# Mutating a minibinder against a Bacteroidota thioredoxin domain-containing protein

The target was a thioredoxin domain-containing protein from Bacteroidota.

Target sequence: MTDSLKQKIATEKGLIAYFYSDRCAPCISLRPKVSQMVGGGFPGMGLVFINSEDHPETTAHFSVFANPAIIVFFEGKEYRRYSKYISINELGGDIERIYTMVFE

Starting binder sequence: GRAALREAAEEALQRLIARARGLPPTPETREVLRQLLIGADVIELAEEESDEDTAEFIYRLALKFFKRVERRLDRLAQ

All structures and binding outcomes here were computed, and none was measured in an experiment.

## E49W

The E49W mutant was rated as probably a worse binder than the starting design. Glu49, in a binder loop, had formed a salt bridge with target Arg80. Tryptophan lay against target Tyr79 and Arg80 but could not pair with the charge. The salt bridge from binder Glu48 to target Arg97 also vanished, so the new packing may not have repaid the lost charge pairs. The starting sequence remained the working design.

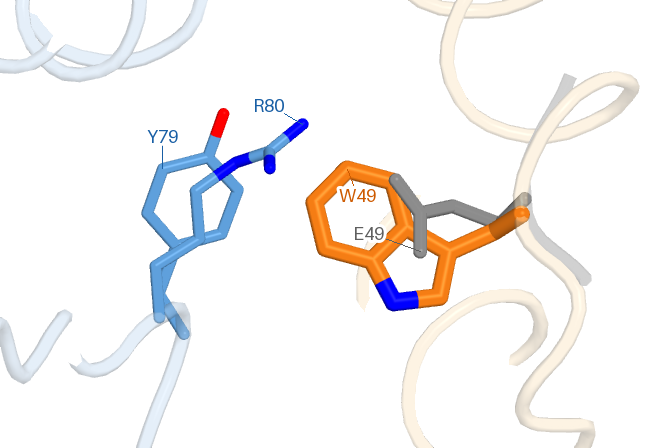
E49W beside target Tyr79 and Arg80, with the old side chain in gray, the new one in orange and target residues in blue. In every panel, a dashed line is a polar contact in that particular model; some don't hold up in repeat predictions, and the text doesn't count them.

## F65S

The F65S variant was expected to bind less tightly than the working design and was dropped. Phe65, on the binder's third helix, had rested against target Met101. Serine kept that contact and added a hydrogen bond to target Glu104. In this setting, the added bond apparently did not make up for removing the large ring.

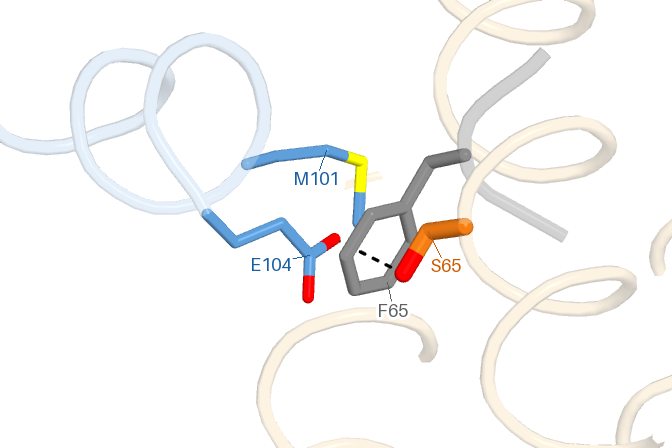
F65S with target Met101 and Glu104.

## Q14E

Binding was evaluated for Q14E, which was predicted neither to help nor to hurt. Position 14 lay on the binder's first helix, where neither glutamine nor glutamate touched the target consistently. The added charge probably had no partner to attract or repel, and the mutation was not kept.

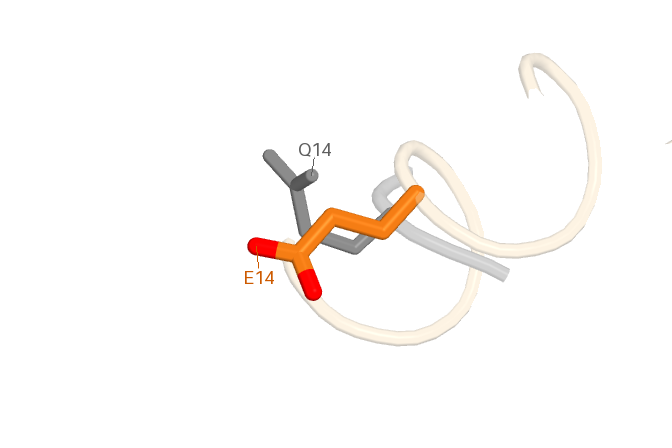
Q14E, with no target residue near enough to be drawn.

## L45Y

For L45Y, the computed result was weaker binding. Leu45, on the binder's second helix, had nestled against target Tyr79, Arg97 and Ile98. Tyrosine made hydrogen bonds to Tyr79 and Arg80 and still touched Arg97, but no longer Ile98. Binder Asp41 and Glu48 both lost their salt bridges to Arg97, suggesting that the larger ring disturbed its surroundings. Leucine stayed.

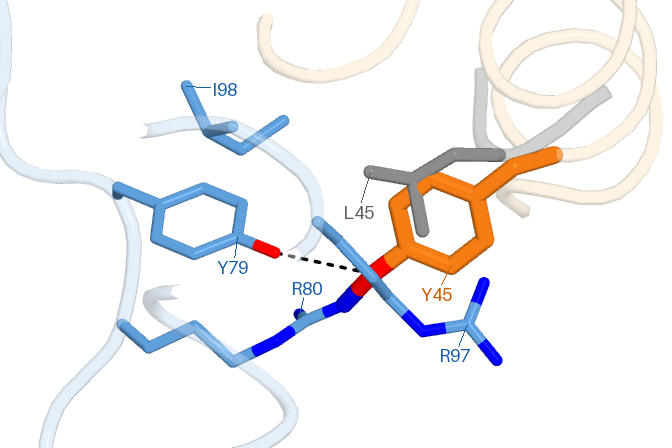
L45Y among target Tyr79, Arg80, Arg97 and Ile98.

## L45I

The L45I mutant was judged likely to be a poorer binder and was set aside. The model could not place it reliably on the target, so there were no new contacts to compare with leucine's. Isoleucine is just as hydrophobic but branches closer to the backbone, a shape that may have fitted this site badly.

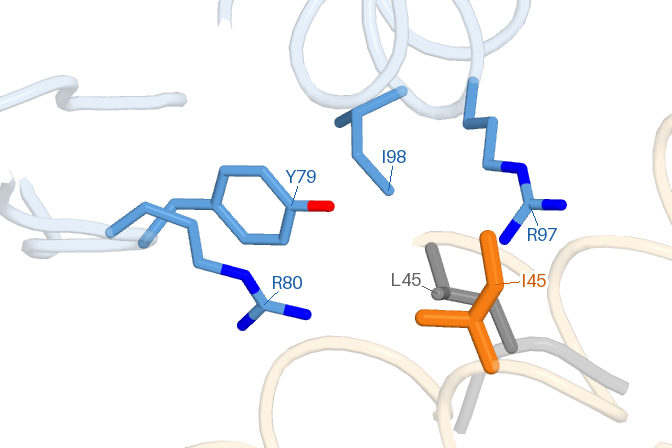
L45I with target Tyr79, Arg80, Arg97 and Ile98.

## V42I

The V42I variant was predicted to hold the target less tightly than the working design. On the binder's second helix, valine and isoleucine both leaned on target Met101, so the contacts did not explain the result. There may have been little room for an extra carbon, and valine was retained.

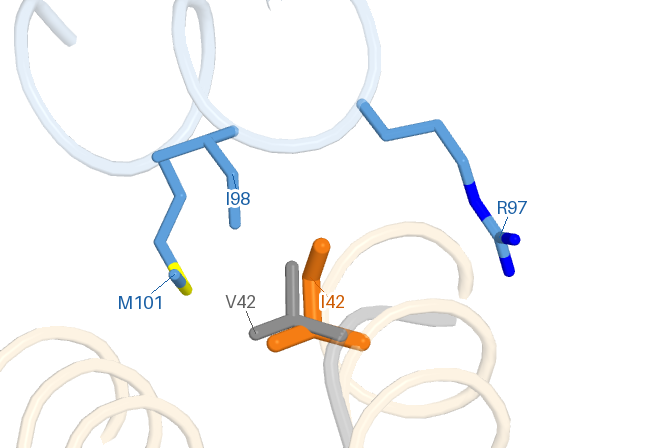
V42I near target Arg97, Ile98 and Met101.

## F57W

When F57W was evaluated, it made no clear difference to predicted binding and was not adopted. Phe57, on the binder's third helix, had covered target Phe74 and Lys77, and tryptophan did the same. Either ring could plausibly supply the broad surface that suits a neighbouring phenylalanine and the carbon chain of a lysine.

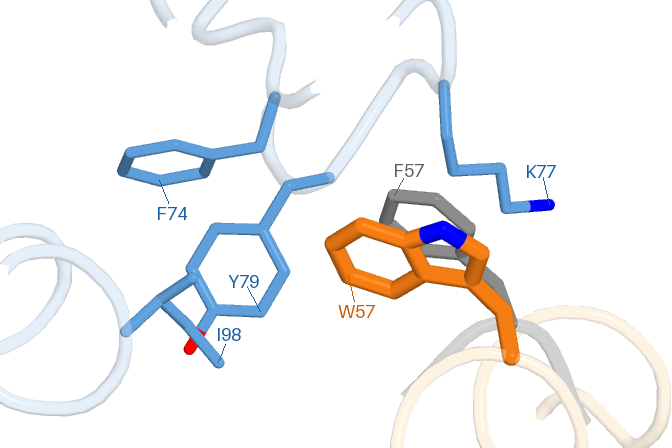
F57W with target Phe74, Lys77, Tyr79 and Ile98.

## R68N

Computed binding for R68N was essentially unaltered. Arg68, on the binder's third helix, had made a hydrogen bond to the backbone of target Met101. The shorter asparagine made no lasting contact, while binder Ile58 came against target Ile98. The hydrogen bond was either dispensable or offset by that packing, and arginine remained.

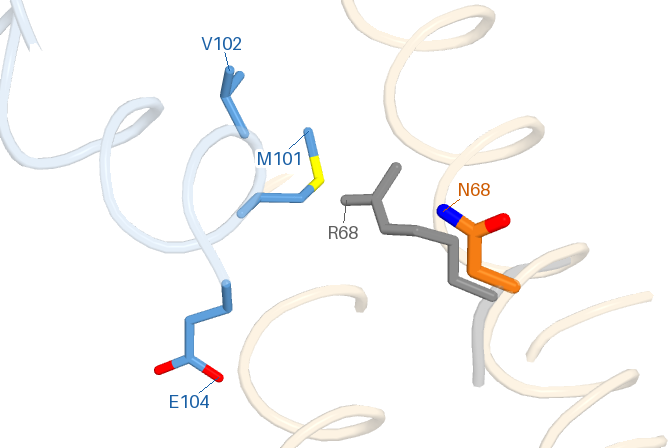
R68N near target Met101, Val102 and Glu104.

## Q35H

The Q35H mutant was rated as probably a better binder and became the working design. On the binder's second helix, histidine preserved the hydrogen bond that glutamine had made to target Glu104. Binder Ile38 moved from target Met101 to Thr100, but the same shift had occurred with E49W and F57W without benefit. The contacts therefore left the gain unexplained, although the more rigid histidine may have presented its hydrogen bond better.

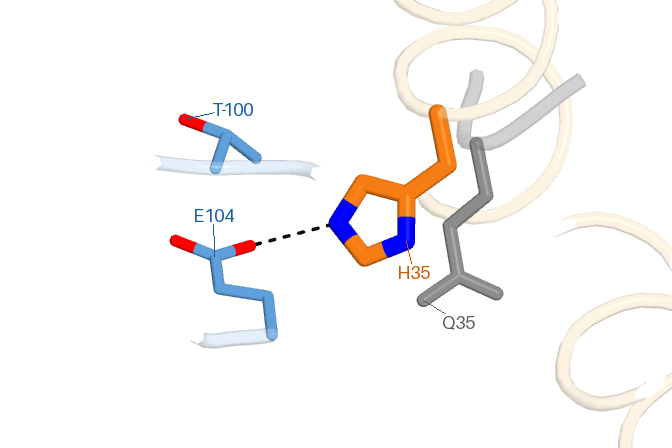
Q35H beside target Thr100 and Glu104.

## F57H

Added to the Q35H design, F57H was expected to loosen binding and was not kept. Histidine still lay against target Lys77, but traded phenylalanine's packing on target Phe74 for a hydrogen bond to that residue's backbone. Since tryptophan had been tolerated, the site seemed to prefer a large, mostly nonpolar ring to a small polar one.

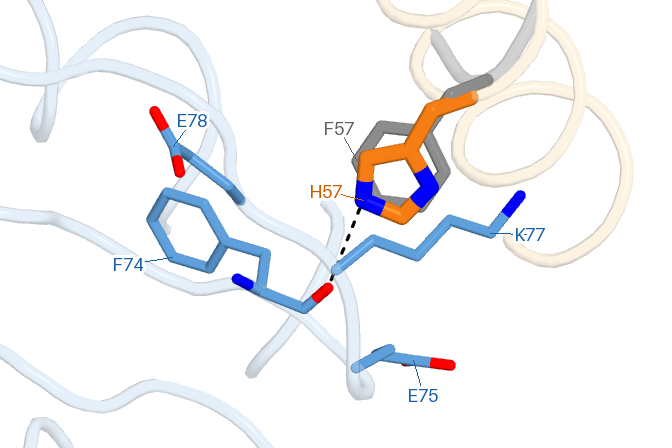
F57H with target Phe74, Glu75, Lys77 and Glu78.

## F65Q

Evaluation of F65Q predicted that it hurt binding badly. The mutation replaced the binder's ring at target Met101 with a flexible amide, and no trustworthy bound arrangement emerged. The amide may have been a poor neighbour for the nonpolar methionine, but there were no contacts to confirm this. Phenylalanine stayed.

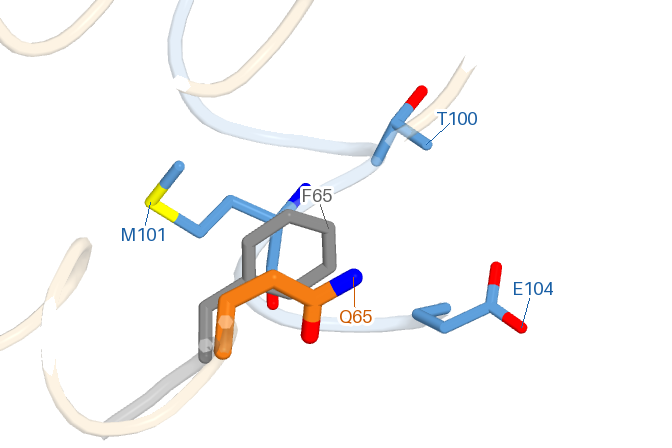
F65Q near target Thr100, Met101 and Glu104.

## L45Q

The calculation for L45Q gave weaker binding. Glutamine formed a hydrogen bond to target Tyr79 but gave up leucine's packing on Tyr79, Arg97 and Ile98. Binder Ile38, Val42 and Ile58 picked up contacts with target Met101, Arg97 and Tyr79, respectively. These gains and one neutral hydrogen bond apparently fell short of replacing leucine, so the mutation was discarded.

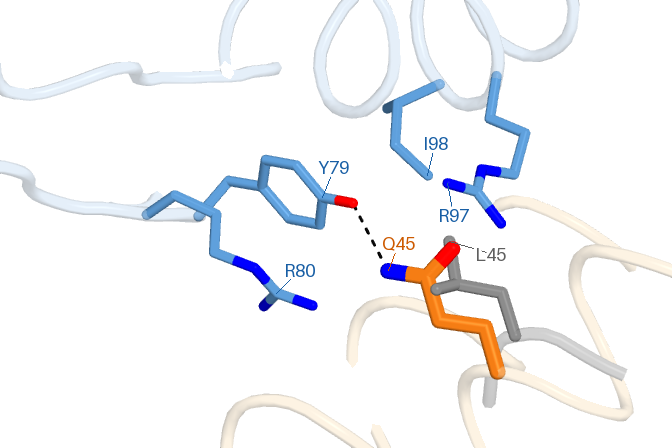
L45Q among target Tyr79, Arg80, Arg97 and Ile98.

## K64W

The K64W mutant was classed as a probable loss in binding. Lys64, on the binder's third helix, had formed a salt bridge with Glu75 in a target loop. The uncharged tryptophan found no stable contact in its place. Losing the charge pair was the likeliest cause, and lysine was kept.

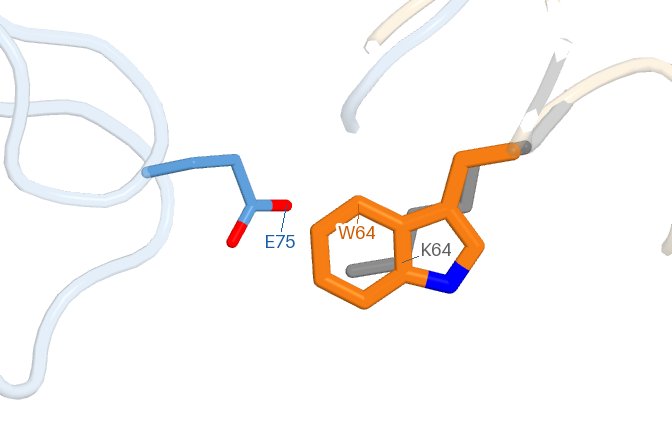
K64W beside target Glu75.

## R72E

The R72E variant was predicted to bind less well than the working design and was dropped. Arg72, further along the same binder helix, had only grazed target Glu104, and glutamate had no persistent contact at all. Charges act over a distance, however, so turning a positive residue negative near Glu104 may have replaced attraction with repulsion.

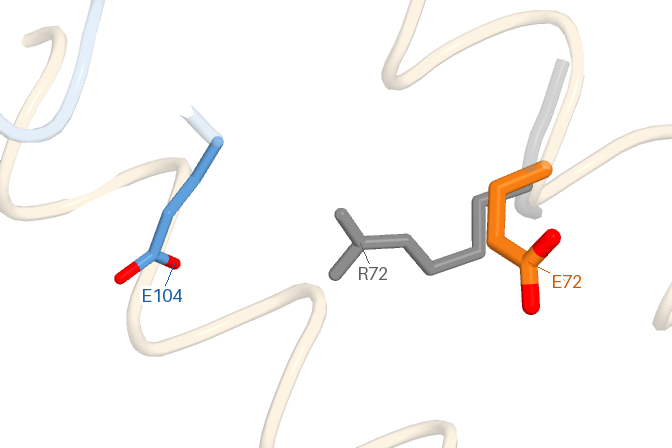
R72E near target Glu104.

## F65N

Binding was modelled for F65N, which harmed it severely. As with glutamine, removing the phenylalanine from target Met101 left the binder without a dependable placement. Both amides thus appeared ill suited to this position in the Q35H design, which carried on unchanged.

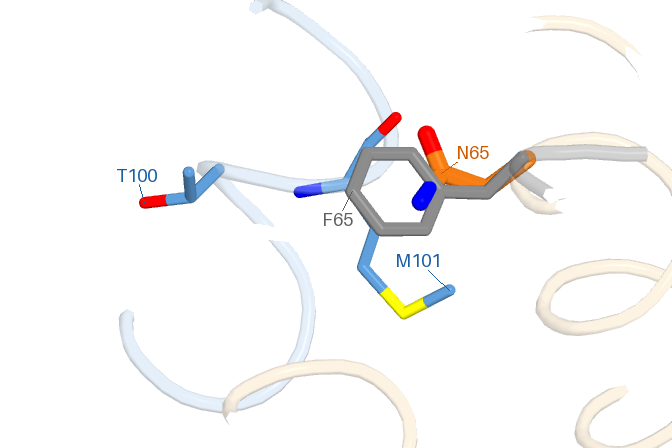
F65N with target Thr100 and Met101.

## L45W

Computed binding for L45W was much weaker. Tryptophan spread over target Tyr79, Arg80 and Arg97 but lost leucine's contact with Ile98, and binder Asp41 no longer paired with Arg97. As with tyrosine, a bulky ring seemed to crowd the site while offering the two arginines no opposite charge. The mutation was rejected.

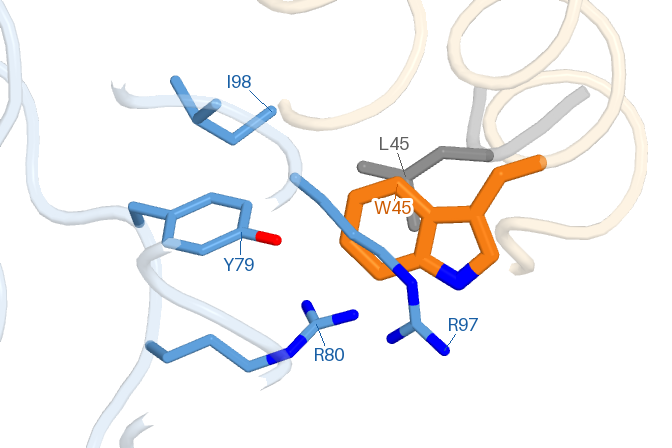
L45W among target Tyr79, Arg80, Arg97 and Ile98.

## L45E

The L45E mutant was rated as a likely improvement and joined Q35H in the working design. Glutamate gave up leucine's contact with target Ile98, but formed salt bridges with both Arg80 and Arg97, while packing against Tyr79 and hydrogen bonding to it. Glutamine, similar in shape, had been predicted to weaken binding, which pointed to the negative charge as the useful feature.

Binder Asp41 and Glu49 lost their own salt bridges to those arginines, as though one well-placed carboxylate had taken over from two. Binder His35 also lost its hydrogen bond to target Glu104 and came to rest on Thr100.

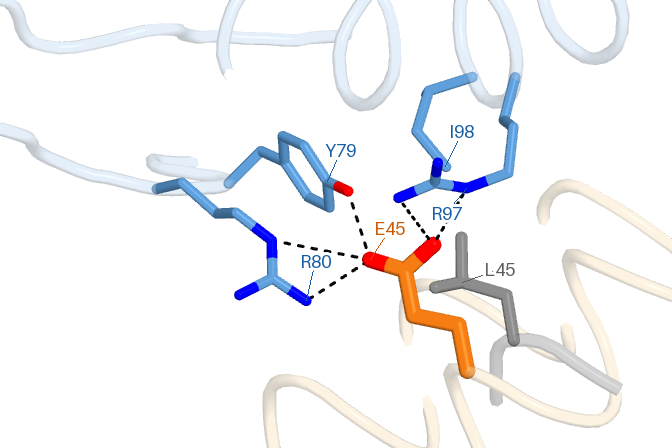
L45E among target Tyr79, Arg80, Arg97 and Ile98.

## F65S

On the design carrying Q35H and L45E, the F65S variant was expected to bind far more tightly, and it was kept. Phe65 had by now been pressing on target Thr100, Met101 and Glu104. Serine touched only Met101, and binder Arg34 gained a salt bridge to Glu104. The small side chain may have made room for that pairing.

The same mutation had lowered predicted binding in the starting design, so its value depended on its surroundings. It was not tested with Q35H or L45E alone, leaving open whether one or both were needed.

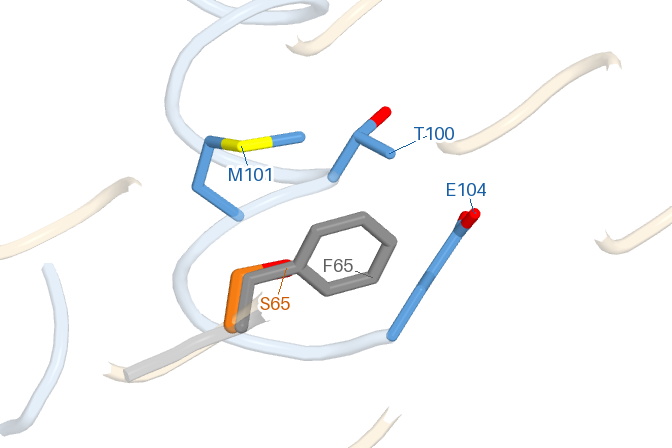
F65S with target Thr100, Met101 and Glu104.

## The final design

The best design overall carried Q35H, L45E and F65S. It had a confidently modelled interface and was predicted to bind far better than the starting design.

Final binder sequence: GRAALREAAEEALQRLIARARGLPPTPETREVLRHLLIGADVIEEAEEESDEDTAEFIYRLALKSFKRVERRLDRLAQ

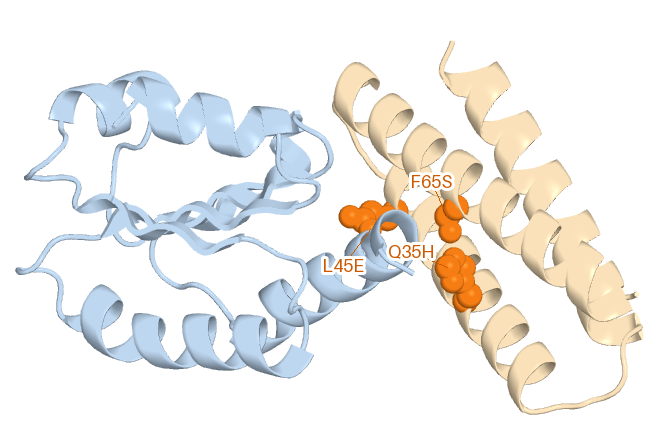
The whole final complex, with the target in pale blue, the binder in pale orange and the side chains that differ from the start as orange spheres.

## What the target wants from a binder

The predictions favored an interface built on the binder's second and third helices. At position 45, they preferred a glutamate reaching target Tyr79, Arg80 and Arg97. Leucine came next, ahead of isoleucine, glutamine and the large aromatics.

Nonpolar binder residues supplied much of the packing: Ile38 and Val42 against the target helix around Arg97 to Met101, Ile58 against Tyr79, and Leu61 against Glu75 and Val102. Position 42 did better with valine than isoleucine. Position 57 called for phenylalanine or tryptophan over target Phe74 and Lys77, rather than histidine.

Around the target's acidic residues, the models favored Lys64 opposite Glu75 and His35 near Glu104, with Arg34 also pairing with Glu104 in the final design. They argued against an acid at position 72 and, in the starting design, tryptophan at position 49. Positions 14 and 68 tolerated the changes tried. At position 65, both amides were strongly disfavored, and serine was preferred only once His35 and Glu45 were present, so a mutation rejected early can be worth retesting after the interface has changed.